The binder covers a mostly helical patch of phycocyanin, from a Gemmatimonadota bacterium. The patch is rich in greasy and aromatic side chains, with acidic and basic residues among them. Phycocyanins are best known as light-harvesting proteins.

Target sequence: MDAVTPSAEGRAASRLLAQKTELAHAVTEAMYAERPELLERYGETGRARCLEDLHFTLEHLVPAVDLGDASMFAGYVRWLDALLRARGVPTRDVLRSLELVEREVRARFPDDEADAVAPYVRAGIEVVT
Starting binder sequence: SSAELAARIYRRMLEITREAEGISISLLEEVLEAFKEMAETIKKLLPEAYEEFLDIIEQLEEIIEERKEEAERAGQ

Co-folded model of the target and the binder:
């Protein structure tokens, strides 16, 4: 530990980086559990792509939280939504994945770290609603 | 570091954008403006990544101009 105590944002960013794979799997599982018809719609290939996209989304969330800049994540989500709409994925699926990211972070992180992450995820939610 | 991670992510976004079909020019311009706004934050907080981030912005500008030229040739 350096002589400086890490902020809740710094600790949350470190935890996001350490847990991004576990979170991506958890969100993907939750999404397909609540909407089993997505497997018929997108197939197993679509589920794997969802997992890859969530990996990338969580990777982007790390520096946004660490740097304290919600516009970084919001810009990423605008890009993601445009890309996925061009590929036939409706915005509601992107929106739901972000809601599940917030939920899974809340379930796994200490409250102060989950509080630190939430505004950044919500900034992404806002740009697609 | 977060600067190195951010730069790698934006570079990957650029690659994906180059390969993507169907993204509107107006949406790409919105993303470009968001990247330009982030440049001020990166300059202040992550100055060691600033030059690389500007290069990414320039490449995104080039992609947008290429898409505009393609649209003009197609009569759009």
């Amino acid at each position: 530990m350096d002589a400086v105590t890490p902020s809740a944002e710094g600790r949350a960013a470190s935890r996001l980086l350490a847990q991004k794979t576990e979170l991506a799997h958890a969100v993907t599982e939750a999404m397909y559990a609540e909407r089993p018809e997505l497997l018929e719609r997108y197939g197993e290939t679509g589920r794997a792509r969802c997992l890859e996209d969530l990996h990338f989304t969580l990777e982007h969330l790390v520096p946004a939280v660490d740097l304290g800049d919600a516009s970084m994540f919001a810009g990423y989500v605008r890009w993601l939504d445009a890309l996925l709409r061009a590929r036939g994925v409706p915005t509601r699926d992107v929106l739901r994945s972000l809601e599940l990211v917030e939920r899974e972070v809340r379930a796994r992180f200490p409250d102060d770290e989950a509080d630190a992450v939430a505004p950044y995820v919500r900034a992404g939610i806002e740009v697609v609603t | 570091s977060s600067a190195e991670l951010a730069a790698r992510i934006y570079r990957r976004m650029l690659e994906i954008t180059r390969e993507a079909e169907g993204i509107s020019i107006s949406l790409l311009e919105e993303v470009l403006e968001a990247f330009k706004e982030m440049a001020e934050t990166i300059k202040k907080l992550l100055p060691e990544a600033y030059e690389e981030f500007l290069d990414i912005i320039e490449q995104l500008e080039e992609i947008i101009e290429e898409r505009k030229e393609e649209a003009e040739r197609a009569g759009q």

On the target, Phe56, His60, Pro63, Trp79, Ala82 and Leu83 offer hydrophobic or aromatic surface, while Glu59, Asp66 and Asp69 add negative charge and Arg78 adds positive charge. The starting binder meets this patch mainly with its first two helices. Helix 1 places Ile9 against Phe56, Glu59, His60 and Pro63, and Ile16 against Trp79 and Leu83. Helix 2 places Leu27 on Ala82 and Val31 on Trp79. Every structure here is a model, and every verdict on binding is a prediction read from that modelled interface, not a measurement.

The first design carries Y10W and E37I. It was evaluated for its effect on binding to the target, and the predicted call is favorable, by a plain margin, so it becomes the working design. On helix 1, Tyr10 packs against the target's His60, whereas Trp10 only grazes it. On helix 2, residue 37 has no steady target contact as either Glu or Ile. The contacts therefore don't explain the gain, and the two swaps can't be separated.

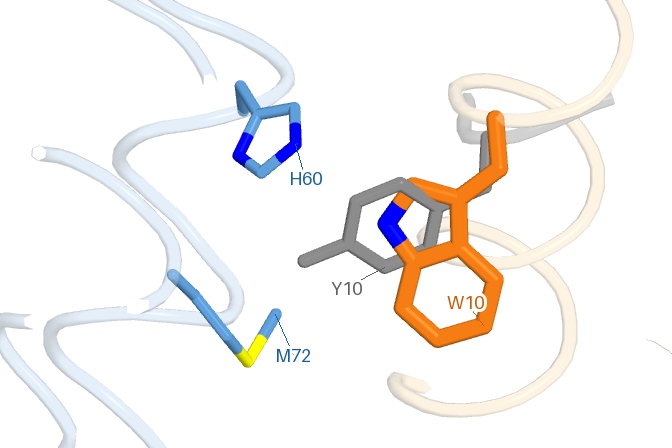
Close-up of Y10W, with the old side chain in gray, the new one in orange and the target's His60 and Met72 in blue. Throughout, dashed lines are the polar contacts of just the one model drawn; the text goes by what most predictions agree on, which may be fewer bonds.

The next design combines R12I on helix 1 with I23F in the loop between helices 1 and 2. Its predicted effect on target engagement is reduced relative to the working design, which stays in place. Residue 12 packs on the target's Phe56 before and after. Ile23 rests on Ala86, and Phe23 spreads over Ala82, Leu83 and Ala86. Since contact is kept or widened, the model's contacts don't account for the loss.

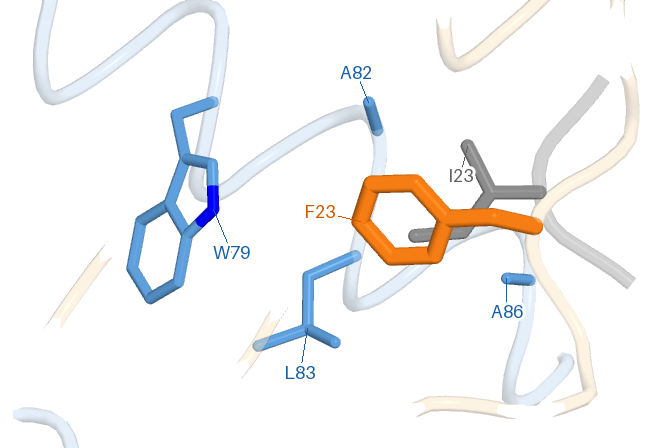
Close-up of I23F beside the target's Trp79, Ala82, Leu83 and Ala86.

Consider I16L, I23R, L27K and A34K together, a set predicted to worsen binding by a large margin. The working design is unchanged. Before the swaps, Ile16 packs on the target's Trp79 and Leu83, Ile23 on Ala86, Leu27 on Ala82 and Ala34 on Arg78. The new design has no reliable modelled placement, so its contacts can't be compared. One plausible factor is the three added positive charges, one of them at a position that faces Arg78.

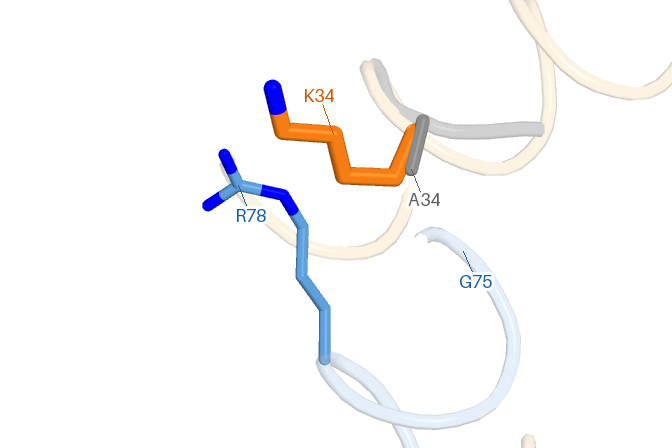
Close-up of A34K laid onto the earlier design's pose, near the target's Gly75 and Arg78.

R12I, I16A, E30Y and L45F were evaluated together for their effect on binding, and the predicted call is strongly unfavorable. The working design stands. Ile12 keeps Phe56, but Ala16 keeps only Leu83 and gives up Trp79. On helix 2, Tyr30 settles on the target's Arg78 and Val127, where Glu30 made only slight contact with Arg78, while Phe45 loses Leu45's packing on Asp69. The small Ala16 probably leaves less greasy surface against Trp79, though the other swaps may matter too.

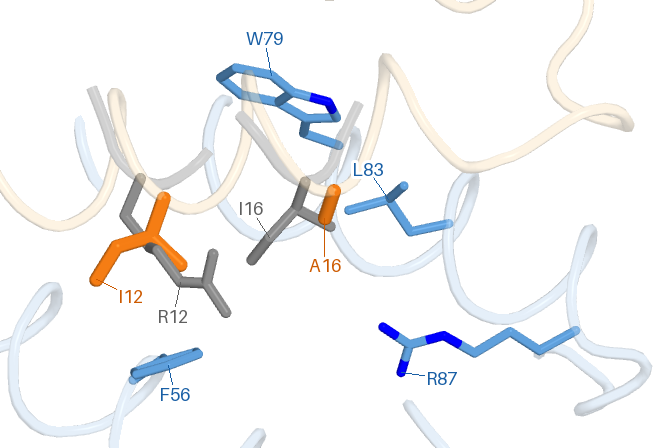
Close-up of R12I and I16A near the target's Phe56, Trp79, Leu83 and Arg87.

For I9T with I16V, both on helix 1, the modelled effect on target engagement is reduced relative to the working design, which is kept. Ile9 packs on the target's Phe56, Glu59 and His60; Thr9 holds Phe56 and His60 but not Glu59. Val16 still reaches Trp79 and Leu83. Thr is smaller and more polar than Ile, which may weaken the packing at position 9, but the pair was not split.

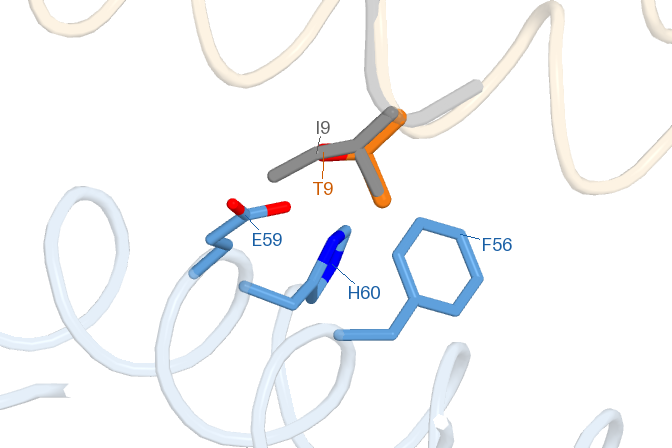
Close-up of I9T beside the target's Phe56, Glu59 and His60.

Consider W10Y, I16E, L27N and V31F, a combination predicted to worsen binding greatly. Nothing is carried forward. Tyr10 regains its packing on the target's His60, and Phe31 extends from Trp79 to Ala82 and Leu83. Glu16 forms salt bridges with Arg49 and Arg87 and stays on Trp79, but loses Leu83. Asn27 only skims Ala82, Arg85 and Ala86, where Leu27 packed firmly on Ala82. Putting polar groups at two greasy contact positions likely costs more than the new salt bridges return.

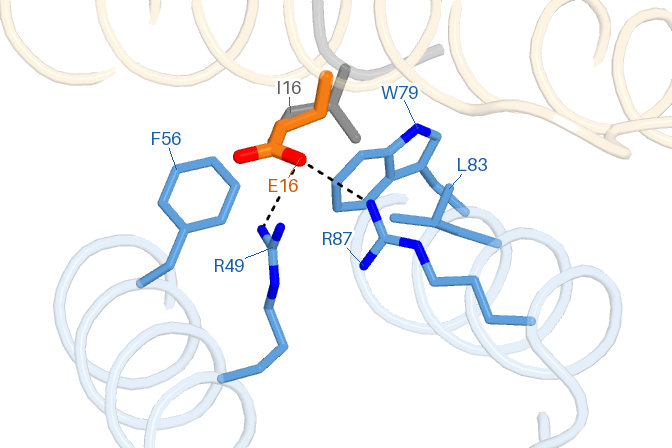
Close-up of I16E near the target's Arg49, Phe56, Trp79, Leu83 and Arg87.

The design with R12N, I23E, F35Y and T41I was evaluated for its effect on binding, and the predicted call is unfavorable by a wide margin. The working design remains. Asn12 stays on the target's Phe56, and residue 35 has no steady contact in either form. Ile41 keeps Asp69 and adds Met72. Glu23, however, loses Ile23's contact with Ala86, and the unchanged Leu46 comes away from Leu67. A charged side chain is a poor match for Ala86, which may be part of the cause.

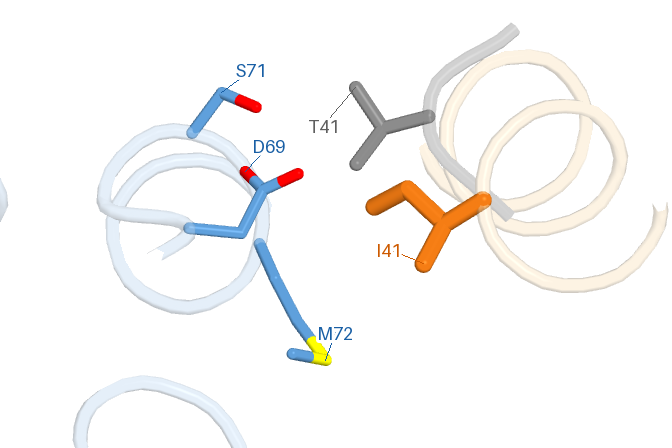
Close-up of T41I beside the target's Asp69, Ser71 and Met72.

For S2D with L5F, near the start of helix 1, predicted target engagement is comparable to that of the working design, which is retained. Ser2 hydrogen-bonds to the target's Asp66; Asp2 instead sits against it with the same charge. Phe5 widens Leu5's packing on Val62 to include Leu17, Glu59 and Pro63. The added packing may offset the charge clash, but the pair can't show this directly.

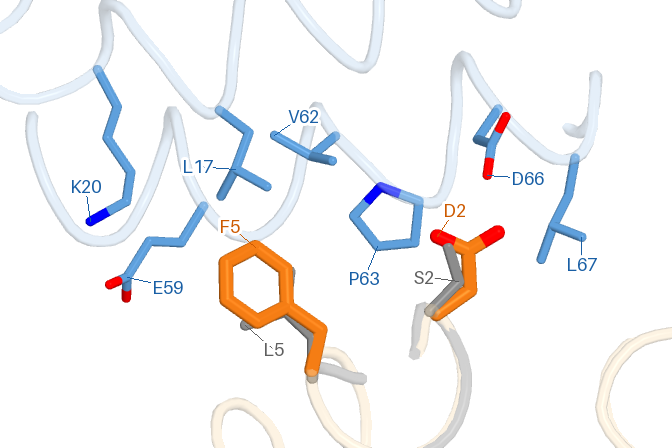
Close-up of S2D and L5F near the target's Leu17, Lys20, Glu59, Val62, Pro63, Asp66 and Leu67.

Consider S2T, A6V, R12H and L45F, which together are predicted to worsen binding. The working design is not replaced. Thr2 keeps the hydrogen bond to the target's Asp66, Val6 gains packing on Pro63, and His12 stays on Phe56. Phe45 trades Asp69 for Leu67. These contacts are largely preserved, so they leave the loss unexplained.

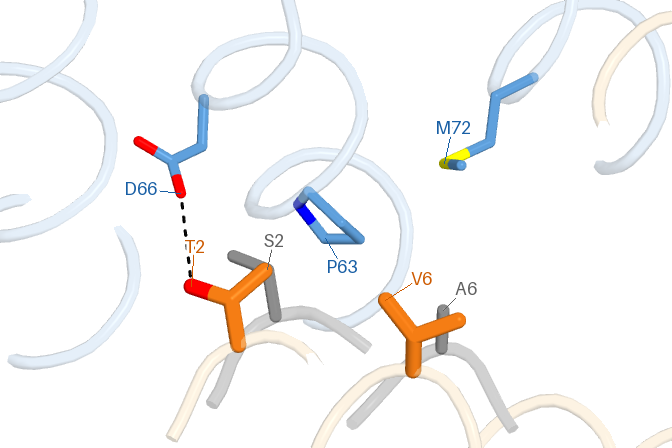
Close-up of S2T and A6V near the target's Pro63, Asp66 and Met72.

I9L and T41A were evaluated together for their effect on binding, and the predicted call is strongly favorable. This becomes the working design. Leu9 packs on the same target residues as Ile9 did: Phe56, Glu59 and His60. Ala41 keeps Thr41's contact with Asp69, and the unchanged Ala6 now packs on Pro63. That is little visible change for a large predicted gain, and the contacts don't say which swap brings it.

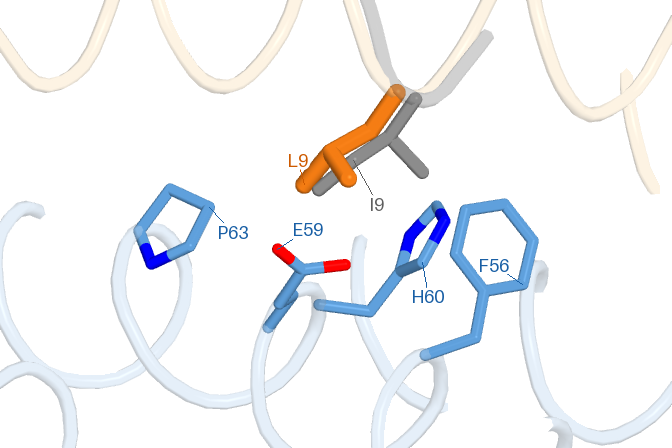
Close-up of I9L beside the target's Phe56, Glu59, His60 and Pro63.

For L9V with A34G, the modelled effect on target engagement is greatly reduced relative to the working design, which is kept. Val9 holds the target's Phe56 and His60 but loses Glu59. Gly34 only brushes Gly75, Arg78 and Trp79, where Ala34 packed on all three. A new salt bridge from Glu30 to Arg78 doesn't rescue the prediction. Both swaps shorten a side chain at the interface, so lost packing is a reasonable suspect.

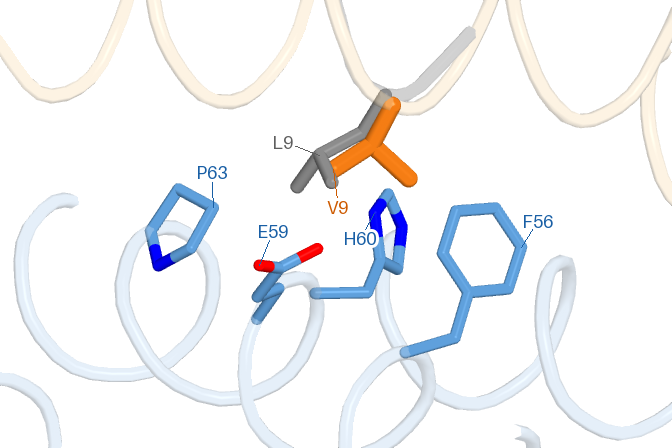
Close-up of L9V beside the target's Phe56, Glu59, His60 and Pro63.

Consider I16M, V31A, A34G and I63F, a set predicted to improve binding by a plain margin. It becomes the working design. Met16 keeps Ile16's packing on the target's Phe56 and Trp79. Ala31 and Gly34 touch their neighbors only lightly, where Val31 and Ala34 packed on Trp79 and, for Ala34, also Gly75 and Arg78. Residue 63, on helix 3, has no steady target contact before or after. Leu27 gains Arg85 and Ile37 gains Gly75, but the contacts don't clearly explain the result or single out a swap.

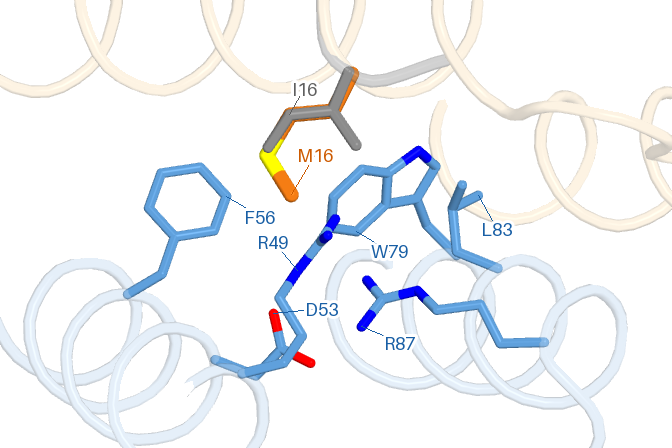
Close-up of I16M near the target's Arg49, Asp53, Phe56, Trp79, Leu83 and Arg87.

I37Y and M38W, neighbors on helix 2, were evaluated for their effect on binding, and the predicted call is strongly unfavorable. The working design stays. Tyr37 keeps the target's Gly75 and Arg78 and adds Val127. Trp38 keeps Met72 and Gly75, adds Tyr76, and its side chain hydrogen-bonds to the backbone of Ser71 and Met72. Meanwhile Ala41 loses Asp69 and Met72, and Leu45 loses Leu67. The larger aromatic side chains may displace packing nearby.

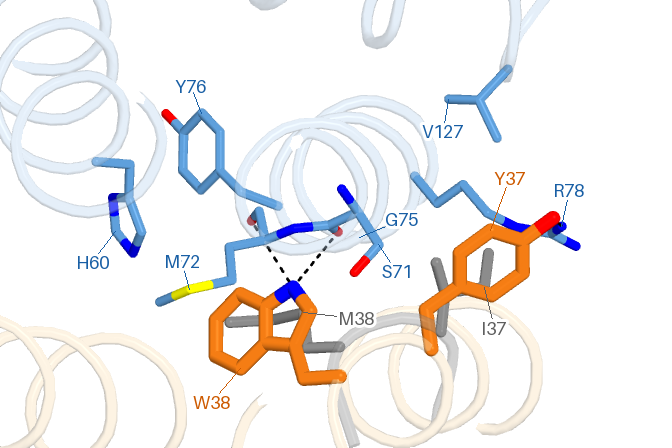
Close-up of I37Y and M38W near the target's His60, Ser71, Met72, Gly75, Tyr76, Arg78 and Val127.

For W10Y with L45R, predicted target engagement is comparable to that of the working design, which is retained. Trp10 only grazes the target's Met72, while Tyr10 packs on His60. Arg45 keeps Leu45's packing on Leu67 and Asp69 and adds a salt bridge with Asp69, as its opposite charge allows. Ile37 loses Arg78, which may offset some of this.

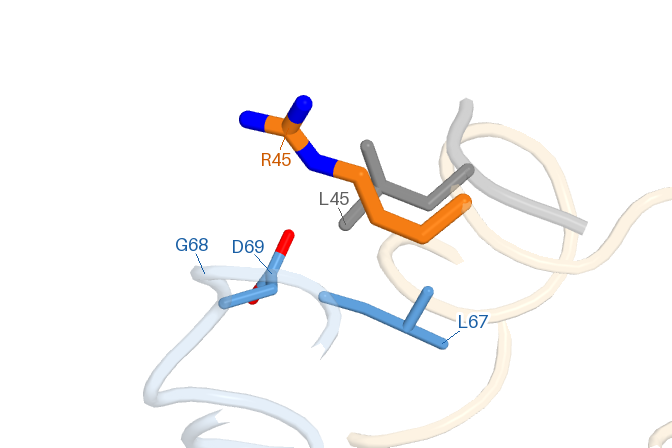
Close-up of L45R beside the target's Leu67, Gly68 and Asp69.

Consider S2R and M38I, which together are predicted to leave binding about the same. The working design is unchanged. Arg2 replaces Ser2's hydrogen bond to the target's Asp66 with a salt bridge and also packs on Leu67. Ile38 keeps Gly75 but loses Met72, and Ile37 loses Arg78. The favorable charge pairing and the lost packing may roughly cancel.

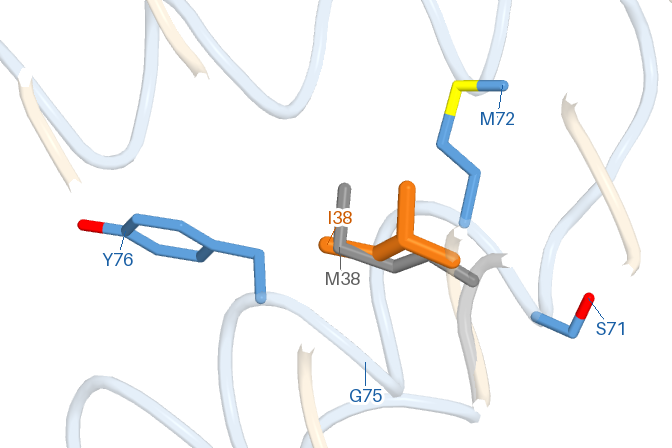
Close-up of M38I beside the target's Ser71, Met72, Gly75 and Tyr76.

I23M and A31V were evaluated together for their effect on binding, and the predicted call is unfavorable. The working design stays as it is. Met23 remains on the target's Ala86, and Val31 packs on Trp79 more firmly than Ala31 did. Only Ile37's loss of Arg78 points toward weaker binding, so the contacts give no full explanation.

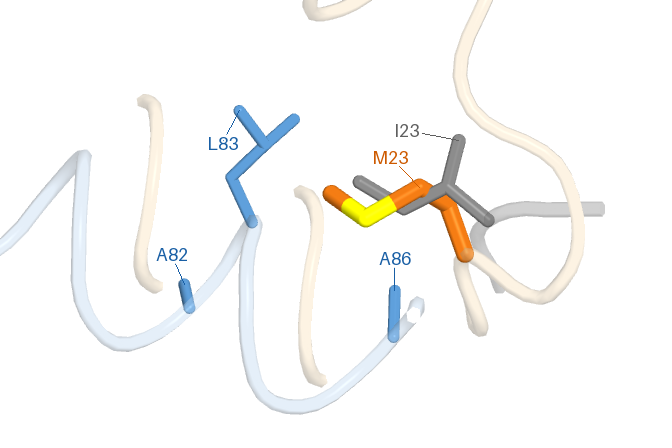
Close-up of I23M beside the target's Ala82, Leu83 and Ala86.

The best design overall is the one that brought in I16M, V31A, A34G and I63F, on top of Y10W, E37I, I9L and T41A. It is predicted to bind far better than the starting binder.

Final binder sequence: SSAELAARLWRRMLEMTREAEGISISLLEEALEGFKIMAEAIKKLLPEAYEEFLDIIEQLEEFIEERKEEAERAGQ

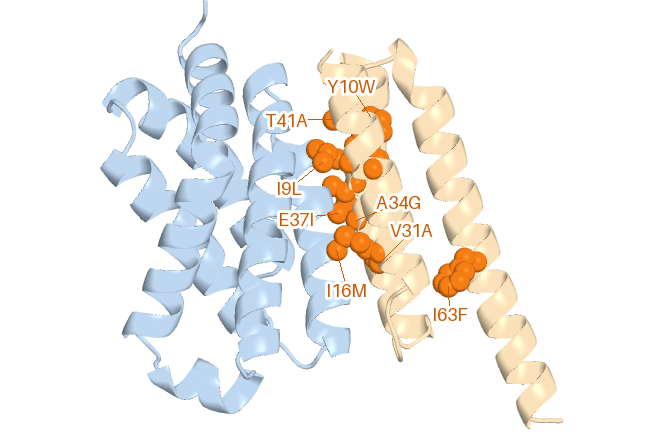
The whole final complex, with the target in pale blue, the binder in pale orange and the side chains that differ from the start as orange spheres.

What this target wants, as far as the predictions go, is a greasy helix 1 against Phe56, His60 and Trp79. Position 9 favors Leu: Thr and Val both lose Glu59 and both sit in weaker designs, though always with a partner swap. Position 16 favors a long hydrophobic side chain such as Met; Ala and Glu fall in much weaker designs, again in company. Position 27 is best left as Leu, since Lys and Asn appear only in strongly disfavored sets.

In the loop, Ile23 looks worth keeping, because Phe, Arg, Glu and Met all come with losses. Arg12 is similar: Ile, Asn and His keep Phe56, yet none appears in a better design. Around Met72 and Gly75, the predictions favor Ile37 and Met38 over a bulky aromatic pair. Near Asp66 and Asp69, positive charge at positions 2 and 45 is tolerated without a predicted gain. Small residues at 31, 34 and 41 occur in the best design, but Gly34 also occurs in a poor one, so its own effect remains open.